The target is the bacterial anaerobic ribonucleoside-triphosphate reductase-activating protein.

Target sequence: MNYGAIKYCDIANGVGVRTSLFVSGCRVQCPGCFNGEAQDFSYGLPFTRETADEIVESLRPSYVRGLSLLGGDPMEPEHQSELLALCELVIRELPEKDVWCYTGYVYDRDLVPGGRRYVEGVTDALLDCIDVLVDGPFIEAEKDITLRFRGSANQRLIDLAKTRETGQICLWSDGPVFGTHAM

Starting binder sequence: MSEEERELLAEISALVRAMVEEDPALADELEEVAEKARAHAGENNLSEEEYNAEILKTLREIREERERRRQ

Computed backbone of the complex, before any changes:
Amino acid sequence: MNYGAIKYCDIANGVGVRTSLFVSGCRVQCPGCFNGEAQDFSYGLPFTRETADEIVESLRPSYVRGLSLLGGDPMEPEHQSELLALCELVIRELPEKDVWCYTGYVYDRDLVPGGRRYVEGVTDALLDCIDVLVDGPFIEAEKDITLRFRGSANQRLIDLAKTRETGQICLWSDGPVFGTHAM
Amino acid sequence: MSEEERELLAEISALVRAMVEEDPALADELEEVAEKARAHAGENNLSEEEYNAEILKTLREIREERERRRQ
């Protein structure tokens, strides 16, 4: 697969300071999407083992919370095996780091067996590596600038570990507010 | 992505790294910067480049204020 960018010390795409990988290629076709470069599967640079190793090294500092997967769409079938390999490497080397994934697809429609982006033997393994899945297409009519980590009200922040364990959609919420620490 | 956008994003990343290496507790405050800038961008219909410029401006202001307090 190709990627358009890697943002180091990213503060905009998940909780805390993160490394964010922007894969290239998306078929979601969101109305009002102006990121035409991100839709092109051939845009940017080839993702290699060296790329994966650089991402792992960028995650090692204690102030980095984890990895965010976004750009085009990480859940496109062309991306899933390489992203699975990356996530497995991160989990093995740095088990304390989390993984966030942004997708324009819908978890319980598109990413389940029989779904249009489900890859047998791969999708479930990749989803098992993800702590928070931000799912759903951007919809201009539901745009809400007050939302954290999503652009439109239809999108969800899914606690994927709880959801997969229980078989029911469990929404992610910020943990207890740390506002009671040292004032 | 334009060269100007790439340079802007690189400067944001370098500044965030410098600030959190100096004081890891800033990570939560810096996340709030991104949230406030997104709200401002939506209210004023800013481009992505203008949004990132607002982030960079706010990060510089925070760092300058902290430097003044240390003097």

All structures and outcomes described here come from computation rather than measurement.

## Variant E31D

The starting design serves as the reference. In its second helix, E31 rests against target V15 and forms a salt bridge with target R148. With E31D, the binder is predicted to bind about as tightly as before. The shorter aspartate keeps V15 but trades the bridge for a hydrogen bond to the backbone of target G16, while binder D28 pairs with target R65 and binder V33 meets target I11. These changes may roughly cancel, and the substitution is not retained.

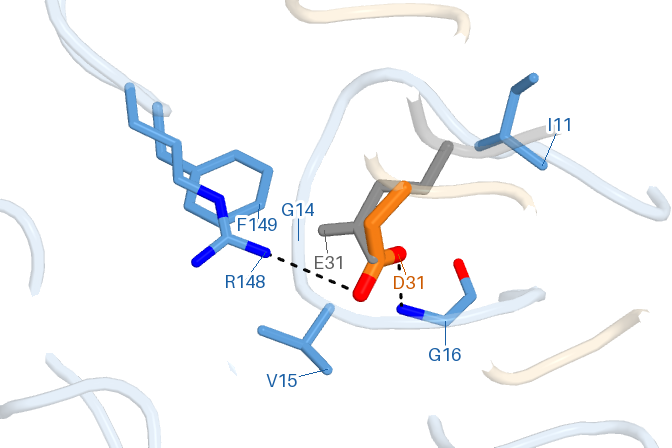
E31D, with the old side chain in gray, the new one in orange and target residues, including V15, G16 and R148, in blue. Throughout, dashed lines are the polar contacts of just the one model drawn; a bond that most other predictions lack is treated as absent in the text.

## Variant E21N

E21, in the binder's first helix, lies against target Y63 and hydrogen-bonds to it. When E21N is modelled, it appears to impair binding. Asparagine only grazes the tyrosine, probably because it is too short, and a salt bridge gained between binder D28 and target R65 does not compensate.

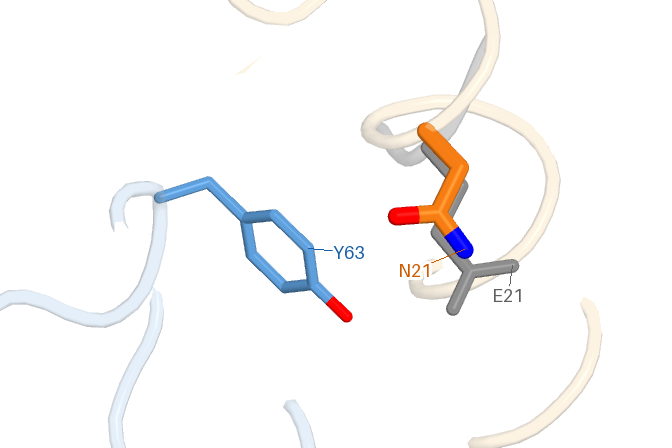
E21N beside target Y63.

## Variant V20Y

The neighbouring binder residue, V20, also contacts target Y63. As a result of V20Y, the predicted interaction is severely undermined. No reliable binding arrangement emerges, so the cause can only be inferred: a large aromatic ring may not fit the space that valine occupies.

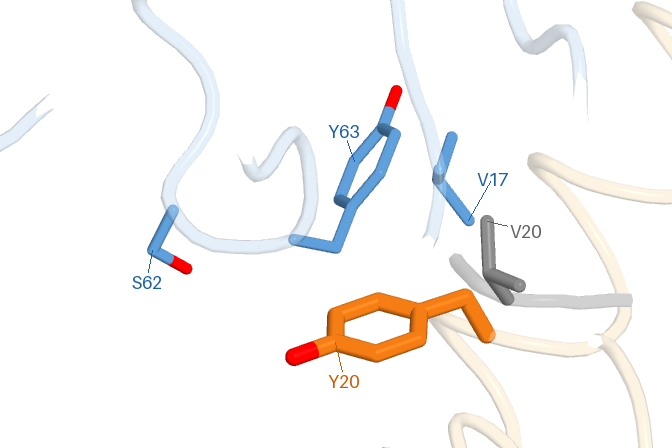
V20Y with target V17, S62 and Y63.

## Variant L30S

L30, in the binder's second helix, makes a hydrophobic contact with target I11. Under L30S, predicted affinity goes down. Serine finds no stable partner and the binder shifts, losing hydrogen bonds from M1 to target E37 and from S13 to target Y8, as well as the packing of E21 against target Y63. Such distant losses suggest that leucine helps position the whole binder.

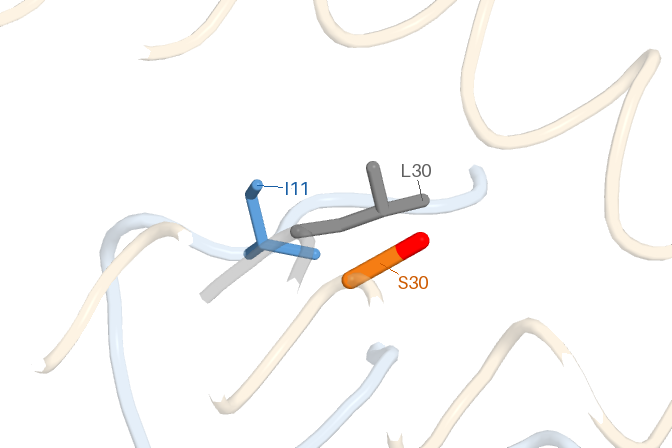
L30S beside target I11.

## Variant E31Q

This substitution removes the charge of binder E31, which contacts target V15 and R148. With E31Q, the binder is predicted to bind more tightly. Glutamine gives up the salt bridge but hydrogen-bonds to the backbone of target I11, G14 and G16 and packs against V15 and G16. Binder S13 also settles against target Y8. An amide can both donate and accept hydrogen bonds, which probably suits this loop better than a carboxylate does. This variant becomes the reference.

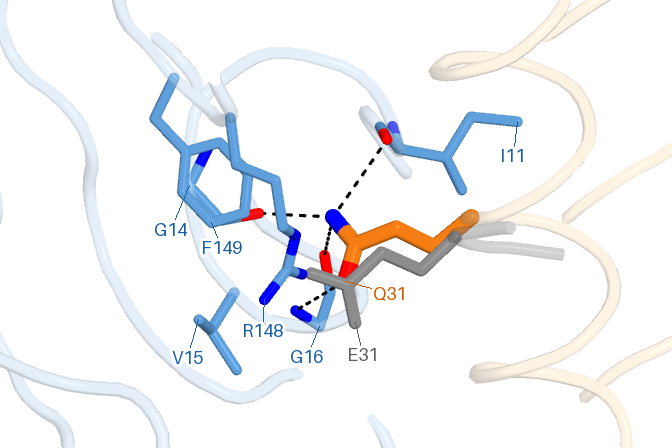
E31Q among target I11, G14, V15, G16, R148 and F149.

## Variant V16I

V16, in the binder's first helix, sits against a hydrophobic cluster of target C9, I11 and V17. Modelling indicates that V16I weakens binding. Isoleucine keeps C9 and I11 but loses V17, although binder R38 gains a hydrogen bond to the backbone of target A12. The extra carbon seems to spoil a close fit.

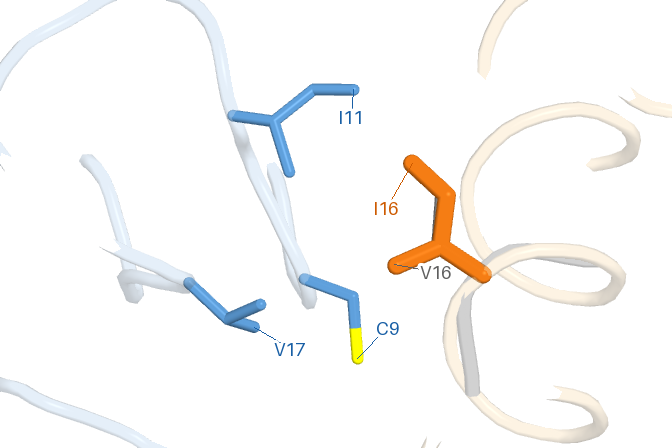
V16I with target C9, I11 and V17.

## Variant R17I

The adjacent binder residue, R17, leans on target C9. Because of R17I, the computed interaction is greatly weakened, and the binder cannot be placed with confidence. Losing one packing contact hardly explains so large an effect, though arginine's reach or charge may matter.

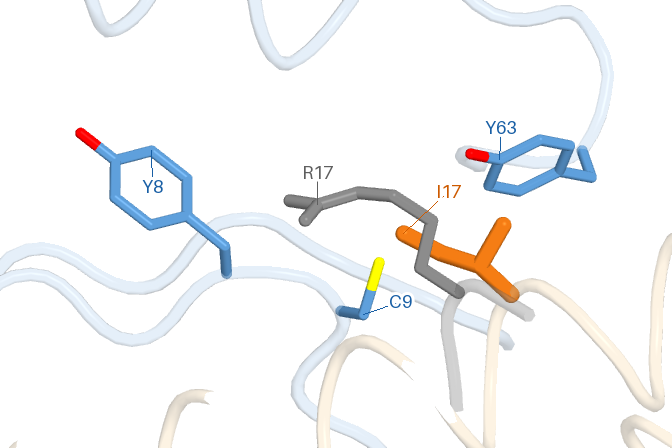
R17I with target Y8, C9 and Y63.

## Variant S13I

One helical turn earlier, binder S13 contacts target Y8 and hydrogen-bonds to its backbone. Under S13I, predicted affinity falls sharply. Isoleucine, which has no hydroxyl, meets target K7 instead, and the binder moves. Its P24 reaches target Y63, but its M1, L9 and V16 lose their links to target Y43, K7 and V17, respectively. Both the added bulk and the missing hydrogen bond probably contribute.

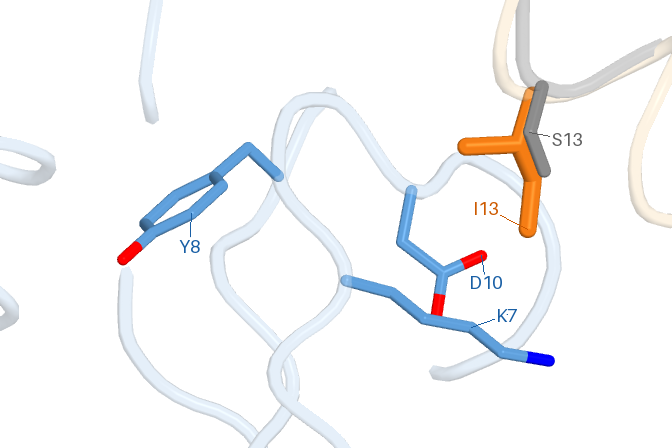
S13I with target K7, Y8 and D10, the old binder superimposed on the new pose.

## Variant I55A

I55, in the binder's third helix, only brushes target I11. With I55A, the binder is expected to bind far more loosely. Alanine makes no lasting target contact, binder V16 loses target V17, and binder L30 loses target I11. The isoleucine therefore seems to act indirectly, supporting the residues that face the target.

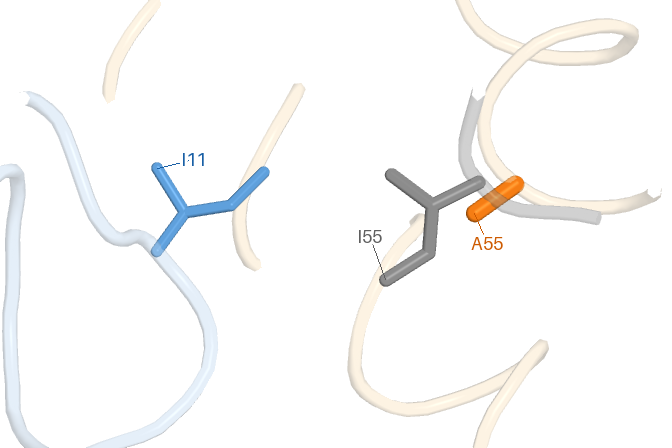
I55A near target I11.

## Variant L30V

Here binder L30, a partner of target I11, gives way to a smaller hydrophobic residue. In the model, L30V appears to impair binding. Valine still touches I11, but the binder shifts. Its I12, P24 and R38 gain contacts with target I11, Y63 and T146, while its M1, L9 and S13 lose interactions with target Y43, K7 and Y8. Together with L30S, this suggests that leucine's length and shape matter, beyond hydrophobicity alone.

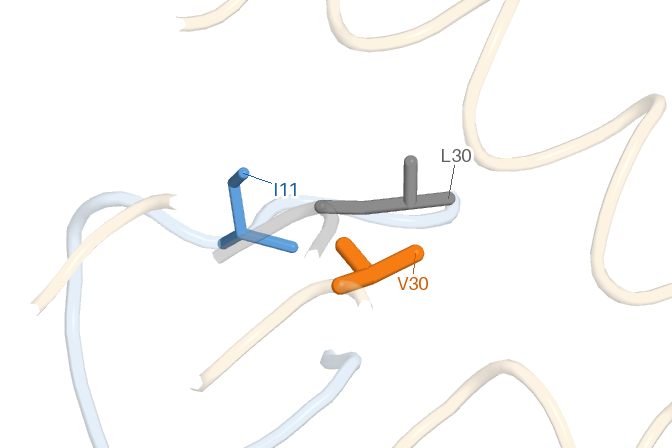
L30V beside target I11.

## Variant Q31L

In the reference, binder Q31 hydrogen-bonds to the backbone of target I11, G14 and G16. Owing to Q31L, the modelled interaction is strongly undermined. Leucine cannot form these bonds and holds no consistent contact with the target. Removing the charge is thus not enough at this position, where a polar group able to engage the loop appears necessary.

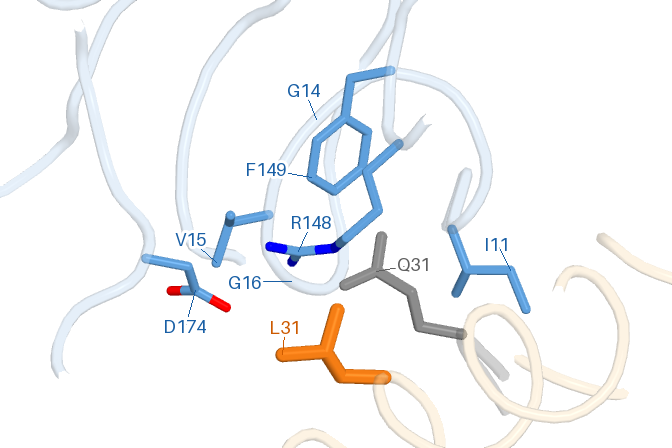
Q31L with the target's I11, G14, V15, G16, R148 and F149.

## Variant V16T

Threonine resembles binder V16 in shape but presents a hydroxyl to target C9, I11 and V17. Under V16T, computed affinity declines. Of the three partners only C9 remains, and binder S13 and A34 no longer pack against target Y8 and A12. Since isoleucine also fares worse, the site seems sensitive to both size and polarity.

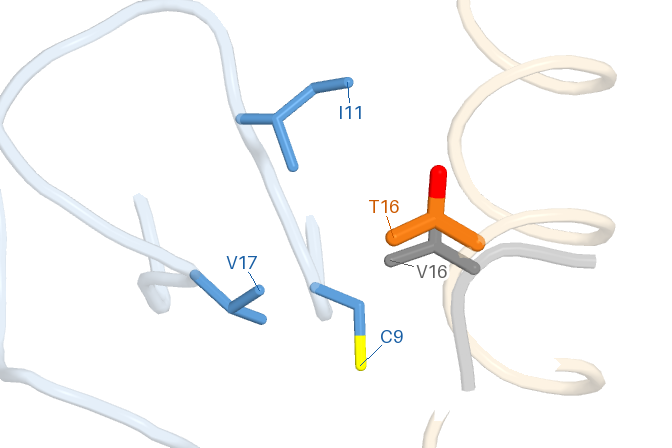
V16T with target C9, I11 and V17.

## Variant N52D

N52, in the binder's third helix, has no persistent target contact. With N52D, the binder is predicted to hold the target more tightly. Aspartate just reaches target K7, binder M1 gains a contact with target A5, and binder Q31 exchanges packing against target G16 for F149. Attraction to the positive lysine is plausible, but no salt bridge appears and the contacts leave the cause uncertain. The new reference carries E31Q/N52D.

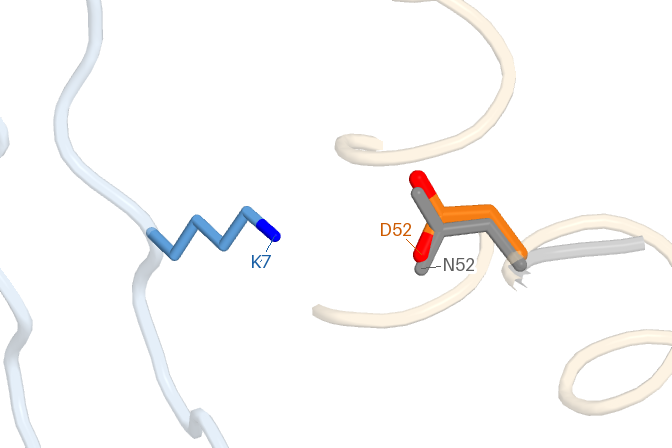
N52D near target K7.

## Variant G42L

G42, in the binder's second helix, hydrogen-bonds to target K143 through its backbone. When modelled, G42L appears to enhance binding. Leucine preserves that bond and adds packing against target F138, K143 and I145. It probably covers nonpolar surface that glycine leaves bare, and it may also stabilize the helix. The reference now carries E31Q/G42L/N52D.

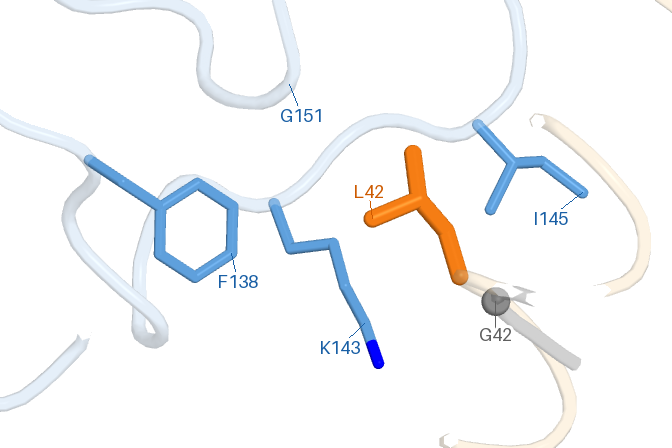
G42L with target F138, K143, I145 and G151.

## Variant A39L

One turn away, binder A39 makes marginal contact with target I145. Due to A39L, the predicted interaction is much weaker. Leucine does pack against I145, but binder Q31 loses target F149, E35 loses its salt bridge to target R148, and L42 loses its backbone bond to target K143. The added bulk probably crowds this stretch of the interface, so that one new contact costs several others.

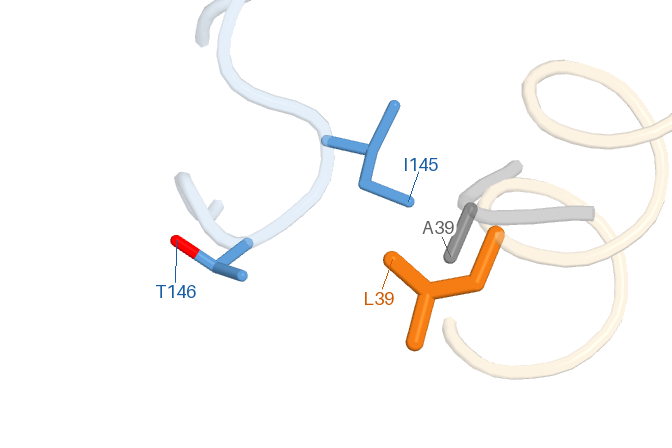
A39L with target I145 and T146.

## Variant R6L

R6, early in the binder's first helix, has no regular partner on the target. Under R6L, predicted affinity holds roughly steady. Leucine finds no partner either, consistent with a position outside the interface, and the reference is unchanged.

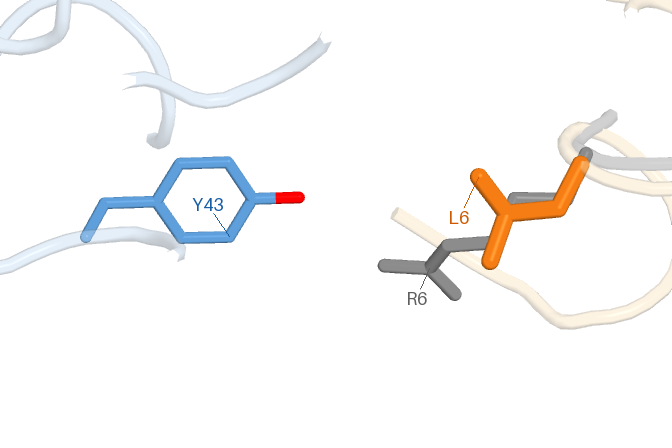
R6L with target Y43.

## The final design and the target's preferences

The best design carries E31Q/G42L/N52D. Its interface is modelled with confidence, and it is predicted to bind far better than the starting design.

Final binder sequence: MSEEERELLAEISALVRAMVEEDPALADELQEVAEKARAHALENNLSEEEYDAEILKTLREIREERERRRQ

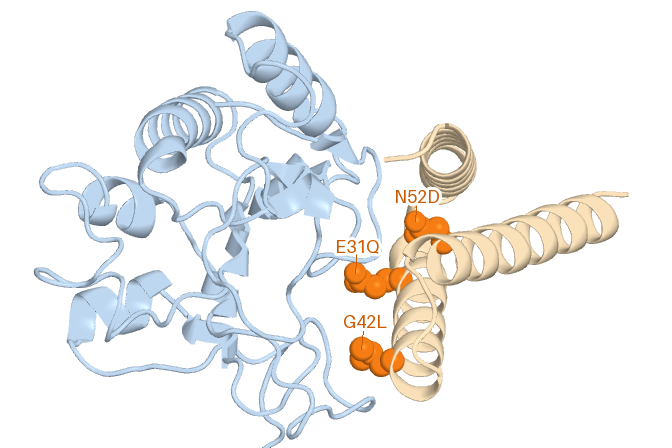
The final complex, with the target in pale blue, the binder in pale orange and the substituted side chains as orange spheres.

The predictions favor a close hydrophobic fit around target C9, I11 and V17, supplied by binder V16 and L30 and apparently supported by I55. They also favor polar side chains that engage the target's backbone: a small serine at binder position 13 for Y8, and glutamine at 31 for the loop from I11 to G16. Target Y63 is best served by the compact V20 and the long, polar E21 of the binder, with R17 kept beside target C9. On the periphery, binder L42 covers target F138 and I145, and an aspartate at binder position 52 is preferred near target K7.

The same predictions argue against added bulk at binder positions 13, 16, 20 and 39, smaller side chains at 21, 30 and 55, a hydroxyl at 16, and the hydrophobic replacements tried at 17 and 31. They reward a larger nonpolar residue only where it adds contact while preserving the interactions around it.